Engineer: The target is a peptidoglycan-binding lysin domain protein from Bacillota: MSMLSFRKFPFKHSVPCPSGIYWEVSPGDTLYLIAKKLNIPLKKLLAANPDVDPRNLQIGSKICIPKVD

The starting nanobody is: QVQLVESGGGSVQAGGSLRLSCAASGKTENILNMGWFRQAPGKEREGVAALRFSGGTPYYADSVKGRFTVSLDNAKNTVYLQMNSLKPEDTALYYCAAEVVLRLPGGHRLYIIYWGQGTQVTVSA

Co-folded model of the target and the binder:
Amino acid sequence: MSMLSFRKFPFKHSVPCPSGIYWEVSPGDTLYLIAKKLNIPLKKLLAANPDVDPRNLQIGSKICIPKVD
Amino acid sequence: QVQLVESGGGSVQAGGSLRLSCAASGKTENILNMGWFRQAPGKEREGVAALRFSGGTPYYADSVKGRFTVSLDNAKNTVYLQMNSLKPEDTALYYCAAEVVLRLPGGHRLYIIYWGQGTQVTVSA
Repeated sequence: MSMLSFRKFPFKHSVPCPSGIYWEVSPGDTLYLIAKKLNIPLKKLLAANPDVDPRNLQIGSKICIPKVD
Repeated sequence: QVQLVESGGGSVQAGGSLRLSCAASGKTENILNMGWFRQAPGKEREGVAALRFSGGTPYYADSVKGRFTVSLDNAKNTVYLQMNSLKPEDTALYYCAAEVVLRLPGGHRLYIIYWGQGTQVTVSA
């Protein structure tokens, strides 16, 4: 998917996510806290988001939530 | 939870037209947008056309601009894709999608994409 082809496309995510579920990053979020709130293993959350820097989450960005079953 | 039911796919010759429909049911009050994606064999799923439920200009992939028209009937929670001047390159499985926002305690937001089962469009030369 080209960024230019989708810069106005209303589905606001750039990384495919198998579950189709995204968490919008809020101030104070960390991947650890998100994983804890959603009761998912942190390792699975990290694996679902390989291009995300855990030390530098961008507020307003989308985090793919993995399937946990 | 939202269910999407597509219809209107089929086989046509190049230059022909088809109209796809996608009806949404269930908890539809938080749908932000609906749209159409397609996937040809051996290719990644790509966005085709979409529109926001709040209104505004529909969005189109460059490859379909001027030939395809997406529209919404809010009363029926149904999105349509009018496909004109079809080309063999348009052959694909077409999926309806709906993006829903779920607002959680503490002001957090989840975005959920619901997909239909897909409807096949085949365009022969």

Where do they meet?

Analyst: All structures and outcomes here are predictions, with no binding measurements behind them. Numbering runs sequentially along each chain, without an antibody scheme. The binder's CDR3 pairs its backbone with target G20, Y22 and E24, and lays side chains against target I21 and W23. Binder N33, F37, A50, Y59, A97, E99 and I113 gather around the target's K8 to F11 loop.

Engineer: What happens with A50W, R109Y and Y111L in the binder?

Analyst: The mutant scores far below the start and has no reliable pose. Tryptophan may crowd target F9, P10 and F11, where alanine fits, and leucine cannot keep tyrosine's hydrogen bond to target E24.

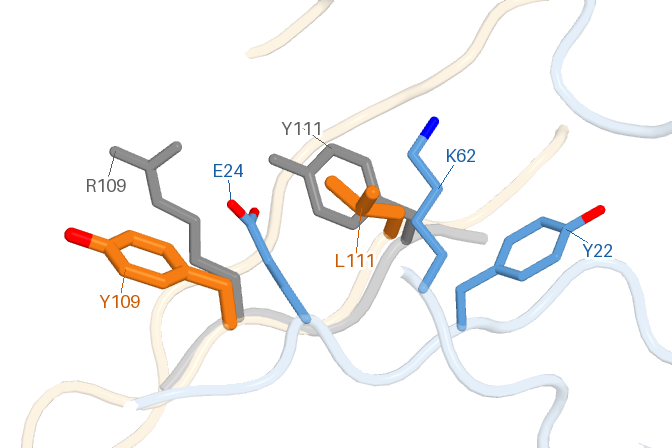
Y111L and R109Y near target Y22, E24 and K62, with old side chains gray, new ones orange and target residues blue. Only one of the repeated predictions is pictured each time, with dashes for its possible hydrogen bonds; the description keeps to bonds found in a majority of the models.

Engineer: And Y59A, E99D and L104M?

Analyst: It scores level with the start. The pose shifts, and the three positions let go of target K8 to P10, F11 and W23, respectively. The contacts don't explain why this costs so little.

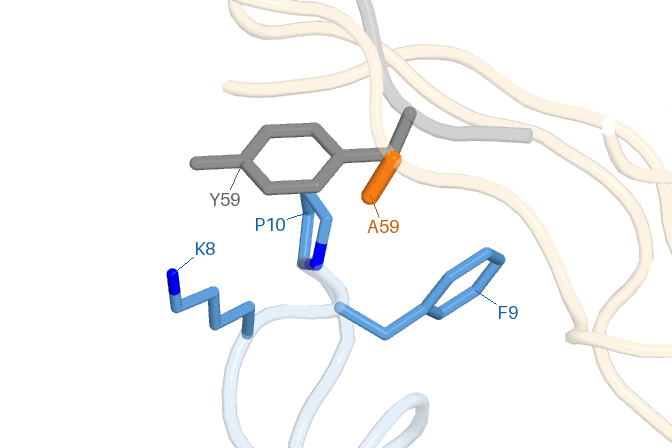
Y59A beside target K8, F9 and P10.

Engineer: What about A50G, Y111A and I113D?

Analyst: Again, about even by the score. The pose moves and side-chain contacts with the target loop and E24 disappear, but A111 and D113 keep their backbone hydrogen bonds to target Y22 and G20. That pairing may compensate.

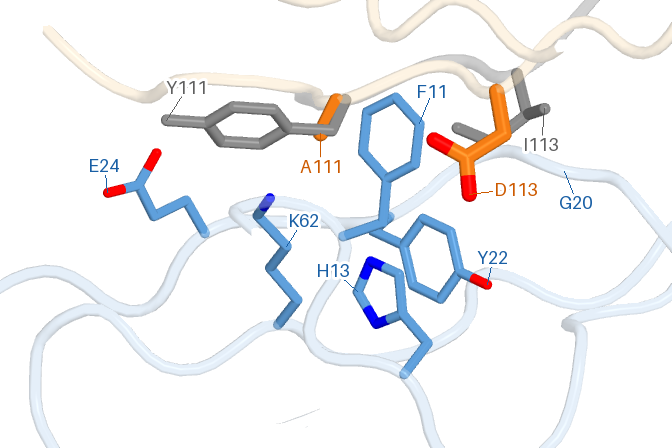
Y111A and I113D near target F11, G20, Y22 and E24.

Engineer: E99Q with H108F?

Analyst: The pair underperforms badly in silico, and its placement is uncertain. Phenylalanine cannot make histidine's hydrogen bonds to target S26 and K37, though removing the charge beside target F11 could also matter.

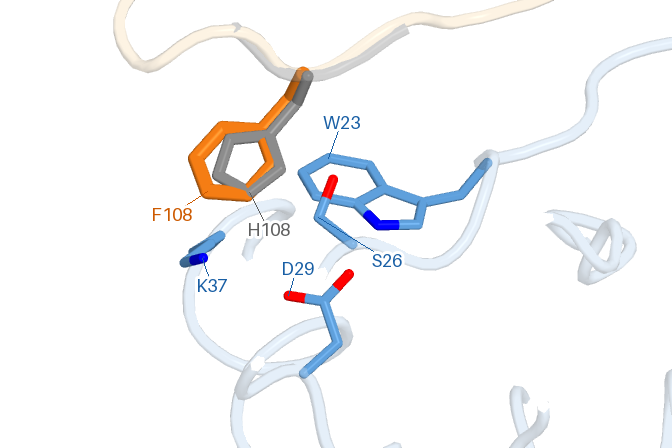
H108F near target W23, S26 and K37.

Engineer: How do L104F and L110F fare?

Analyst: They are far inferior by the score, with no dependable pose. Both leucines touch target W23, and L110 also meets target I21. Rigid rings may be too bulky there.

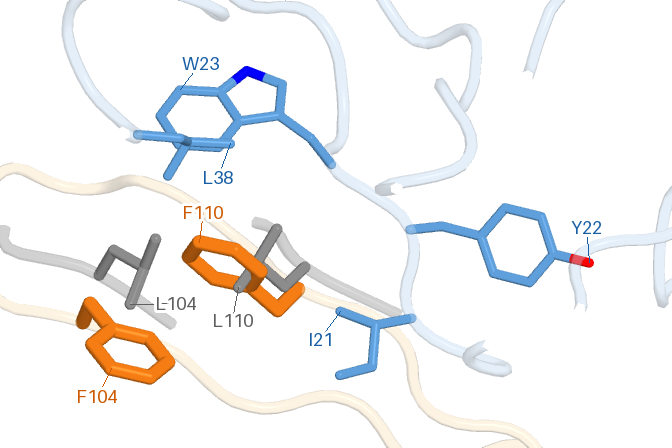
L110F and L104F near target I21, W23 and L38.

Engineer: And L104K with R109K?

Analyst: This mutant scores far below the start and finds no clear position. R109K keeps a positive charge by target E24, whereas L104K replaces a hydrophobic contact on target W23 with a charged side chain, making it the likelier cause.

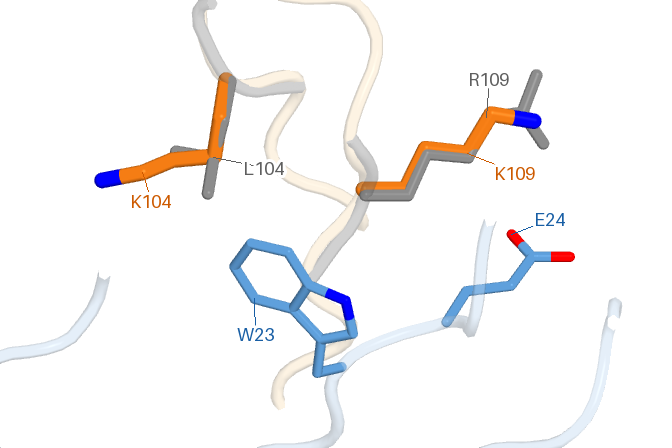
R109K and L104K near target W23 and E24.

Engineer: R52S, V101I and I113V?

Analyst: The score hardly changes. Positions 52 and 101 remain off the interface, while valine keeps the contact with target F11 and the backbone bond to target G20. Binder E99 gains a salt bridge to target K62, but binder L104 leaves target W23.

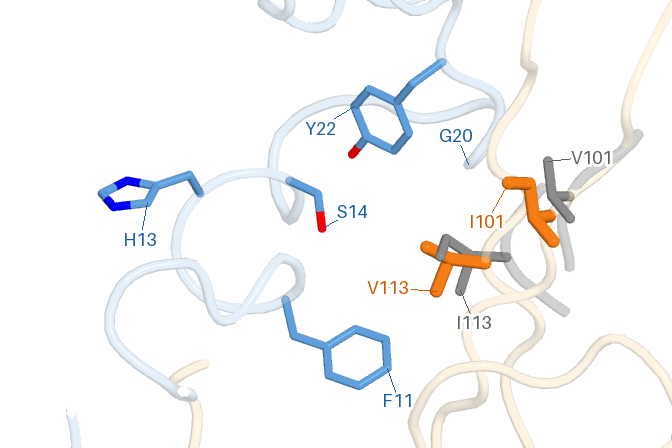
I113V and V101I with target F11, G20 and Y22.

Engineer: What do A50D, Y59N and H108F do?

Analyst: They underperform the start in silico, leaving the pose unresolved. Aspartate brings charge to the hydrophobic target F9 to F11 patch, and asparagine removes a ring lying against that loop. H108F again accompanies a drop, though never alone.

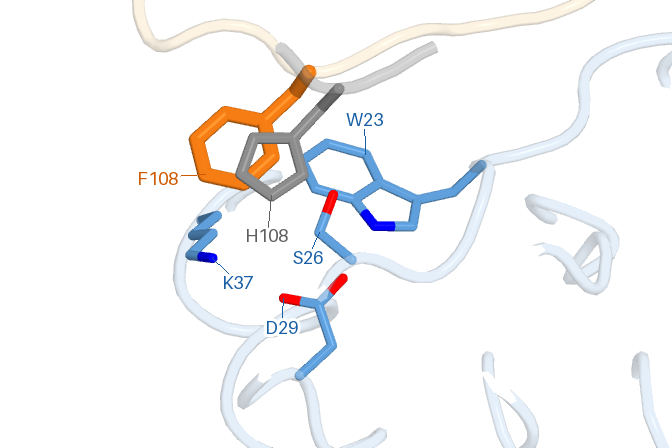
H108F beside target W23, S26, D29 and K37.

Engineer: P58T with R109K?

Analyst: This scores above the start and becomes the best design so far. Lysine keeps arginine's backbone bond and contact with target E24, and position 58 stays off the target. Binder A50 loses target F11 and binder H108 loses target S26, so the contacts don't explain the gain.

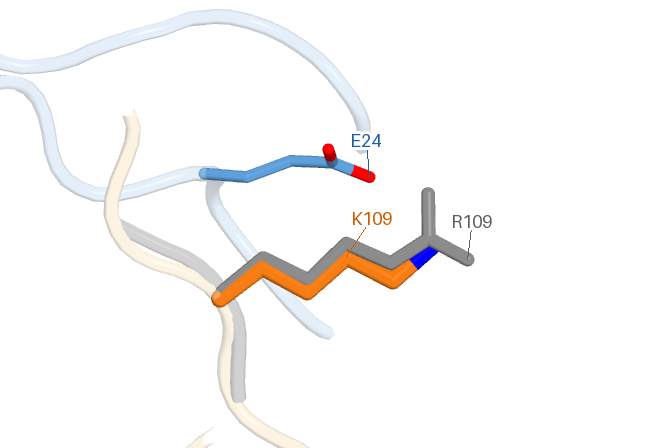
R109K beside target E24.

Engineer: On that background, N33D, Y59F and Y111D?

Analyst: The mutant is inferior by the score. D33 and F59 still touch the target loop. D111 forms a salt bridge with target K62 but sits near negative target E24 and loses the hydrogen bond to it, so repulsion may outweigh the bridge.

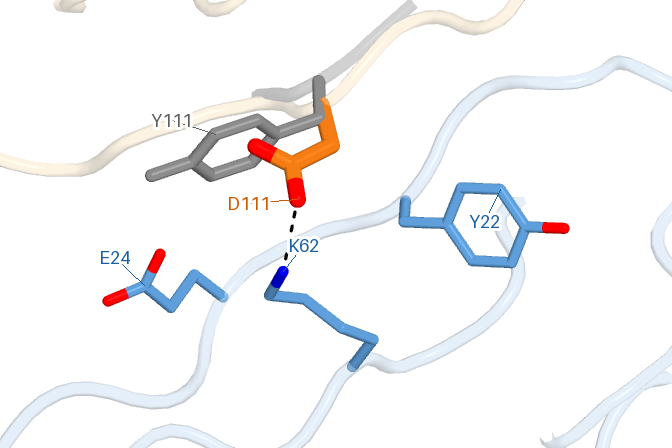
Y111D near target Y22, E24 and K62.

Engineer: L104T, Y111K and I113L?

Analyst: That scores far below the best design so far, without a trustworthy pose. Lysine could suit target E24 yet repel target K62. The other mutations reshape hydrophobic contacts with target W23, F11 and Y22, so the cause is unclear.

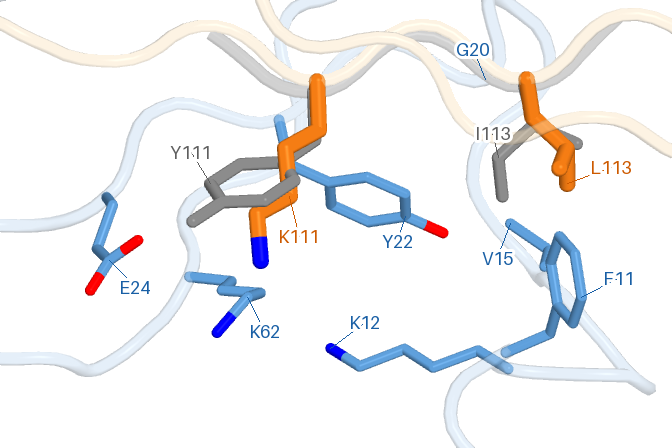
Y111K and I113L near target F11, Y22, E24 and K62.

Engineer: And N33V, E99D and I113Y?

Analyst: In silico, the mutant underperforms by a wide margin. V33 still meets target P10 and F11, and Y113 keeps isoleucine's partners. The shorter D99 loses a hydrogen bond to target H13, which hardly explains so large a drop.

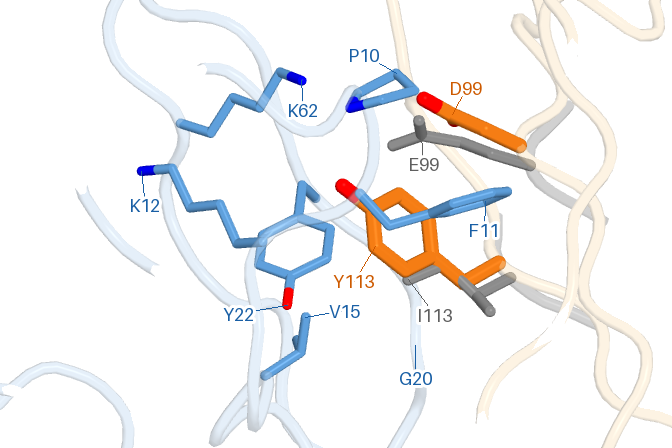
I113Y and E99D near target F11, G20 and Y22.

Engineer: What about N33G, M34L and Y111F?

Analyst: It scores below the best design so far. Glycine gives up target P10 and only grazes target F11, L34 makes no lasting contact, and binder F37 loses target F9. F111 lacks the hydroxyl that bonds to target E24. Either region could be responsible.

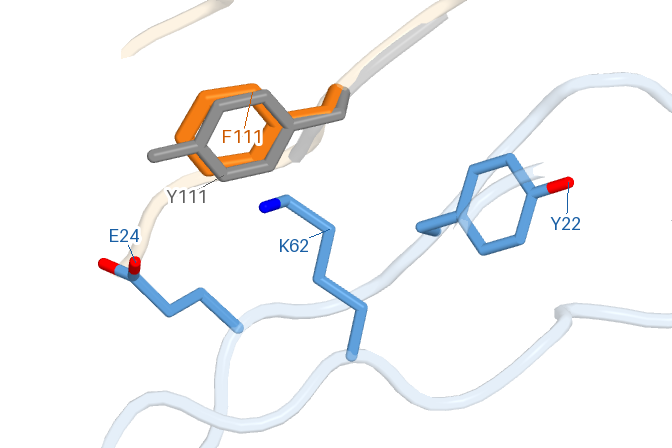
Y111F near target Y22, E24 and K62.

Engineer: Y59E and E99Q?

Analyst: By the score, this is far inferior. The pose changes: E59 moves from target F9 and P10 to S5 and F6, Q99 leaves target F11 and H13, and binder N33 loses target P10 and F11. The usual hold on the loop appears to unravel.

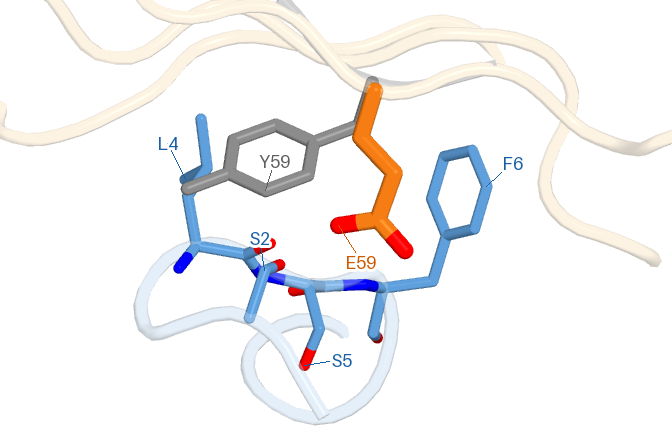
Y59E near target S5 and F6, with the old binder laid onto the new pose.

Engineer: A50G with Y111I?

Analyst: It roughly ties the best design so far. Glycine only brushes target F9, and isoleucine loses target E24 while keeping the backbone bond to target Y22 and contact with K62. The hydrogen bond to target E24 therefore seems dispensable.

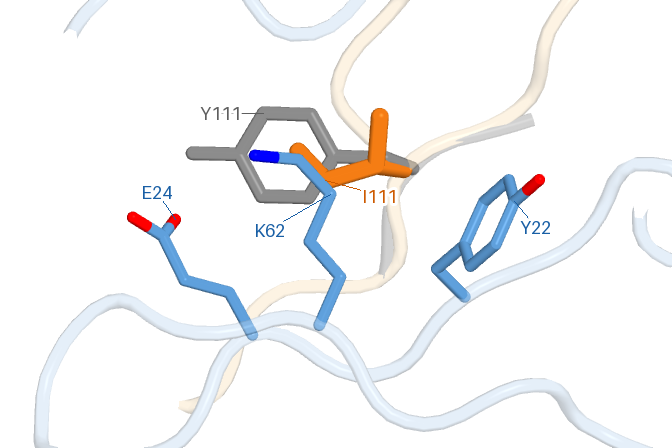
Y111I near target Y22, E24 and K62.

Engineer: A97K, L104Q and I112L?

Analyst: These score far below the best design so far, and the pose is undetermined. A long, charged lysine may not fit where alanine meets target F11. The other mutations alter hydrophobic contacts with target W23 and I21.

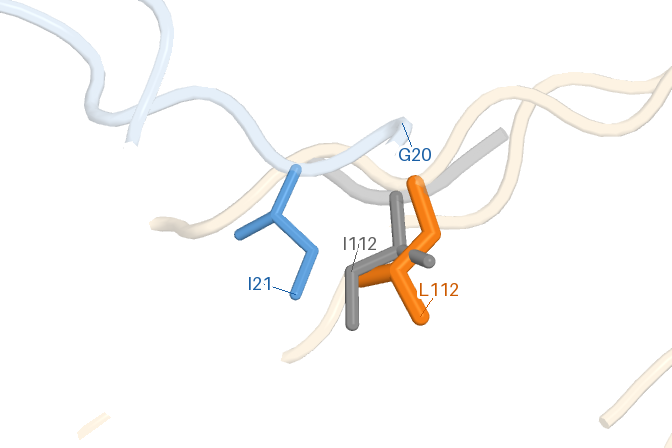
I112L beside target G20 and I21.

Engineer: How about T57I, H108G and Y111H?

Analyst: This mutant outperforms the best design so far in silico and takes its place. H111 keeps the bonds to target Y22 and E24, while I57 makes no lasting contact. G108 loses histidine's bond to target K37, but the backbones of binder G106 and G107 now reach that lysine, and binder K109 gains a salt bridge to target E24. Glycine may let CDR3 settle differently, though no mutation is tested alone.

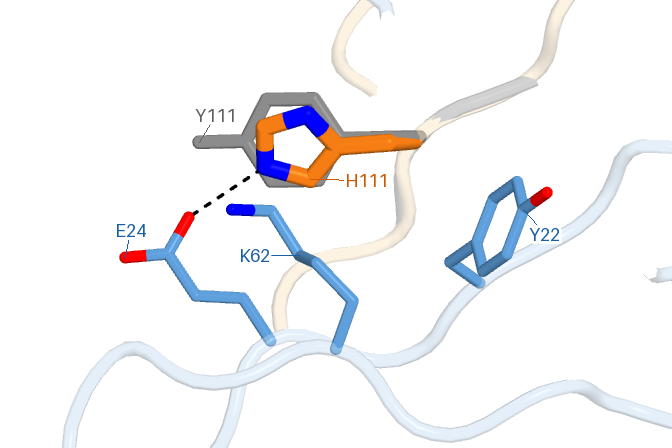
Y111H near target Y22, E24 and K62.

Engineer: From there, G55S, I57T and H111Y?

Analyst: The result is inferior by the score. Tyrosine makes the same hydrogen bonds as histidine, positions 55 and 57 stay off the target, and binder Y59 loses target R7. Two mutations are reversals, hinting that I57 or H111 helps, but G55S clouds the comparison.

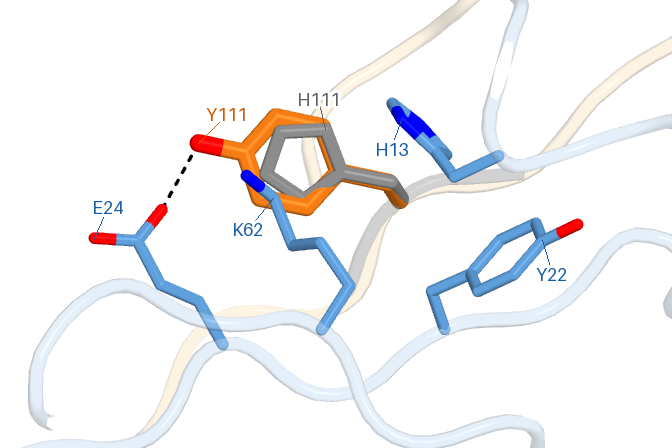
H111Y near target H13, Y22, E24 and K62.

Engineer: M34L with E99F?

Analyst: The pair scores below the best design so far. L34 loses a faint contact with target F11, and F99 moves from target F11 to P10. The pose shifts and binder N33 loses both those residues, perhaps displaced by the ring.

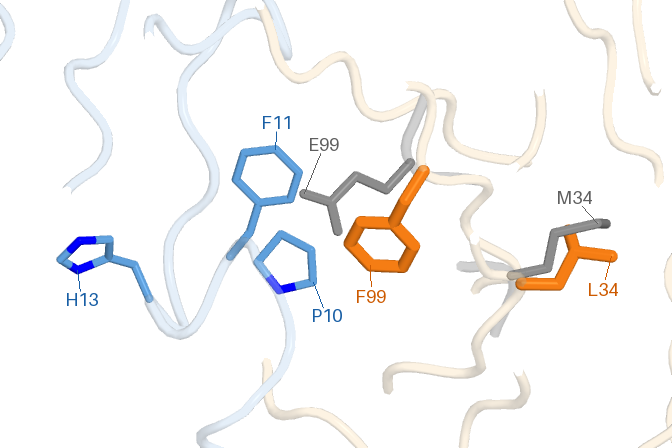
E99F and M34L near target P10, F11 and H13.

Engineer: Which design comes out best overall?

Analyst: The one carrying T57I, P58T, H108G, R109K and Y111H. It scores far above the start, with a moderately confident predicted interface. Its sequence is: QVQLVESGGGSVQAGGSLRLSCAASGKTENILNMGWFRQAPGKEREGVAALRFSGGITYYADSVKGRFTVSLDNAKNTVYLQMNSLKPEDTALYYCAAEVVLRLPGGGKLHIIYWGQGTQVTVSA

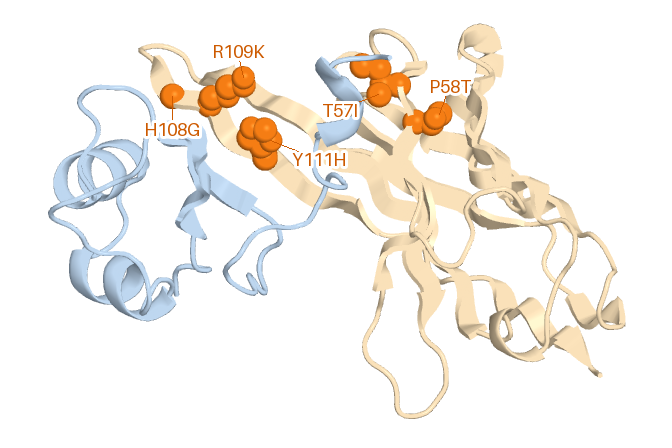
The final complex, with the target pale blue, the binder pale orange and side chains that differ from the start as orange spheres.

Engineer: So what does this target want from a binder?

Analyst: The predictions favor a CDR3 whose backbone at 109, 111 and 113 pairs with target E24, Y22 and G20. They favor aliphatic side chains at binder 104, 110, 112 and 113 against target W23, I21 and F11. Lysine at 109 suits target E24, and glycine at 108 accompanies backbone bonds to target K37. Histidine at 111 fits between the opposite charges of target E24 and K62, although some other uncharged residues are tolerated.

Around target F9 to F11, the predictions favor keeping binder N33, F37, Y59 and E99, with small residues at 50 and 97. They disfavor bulk or charge at those small positions, charge at 111, phenylalanine at 108, and aromatic or polar replacements for L104. Because the mutations come in groups, each preference remains an inference.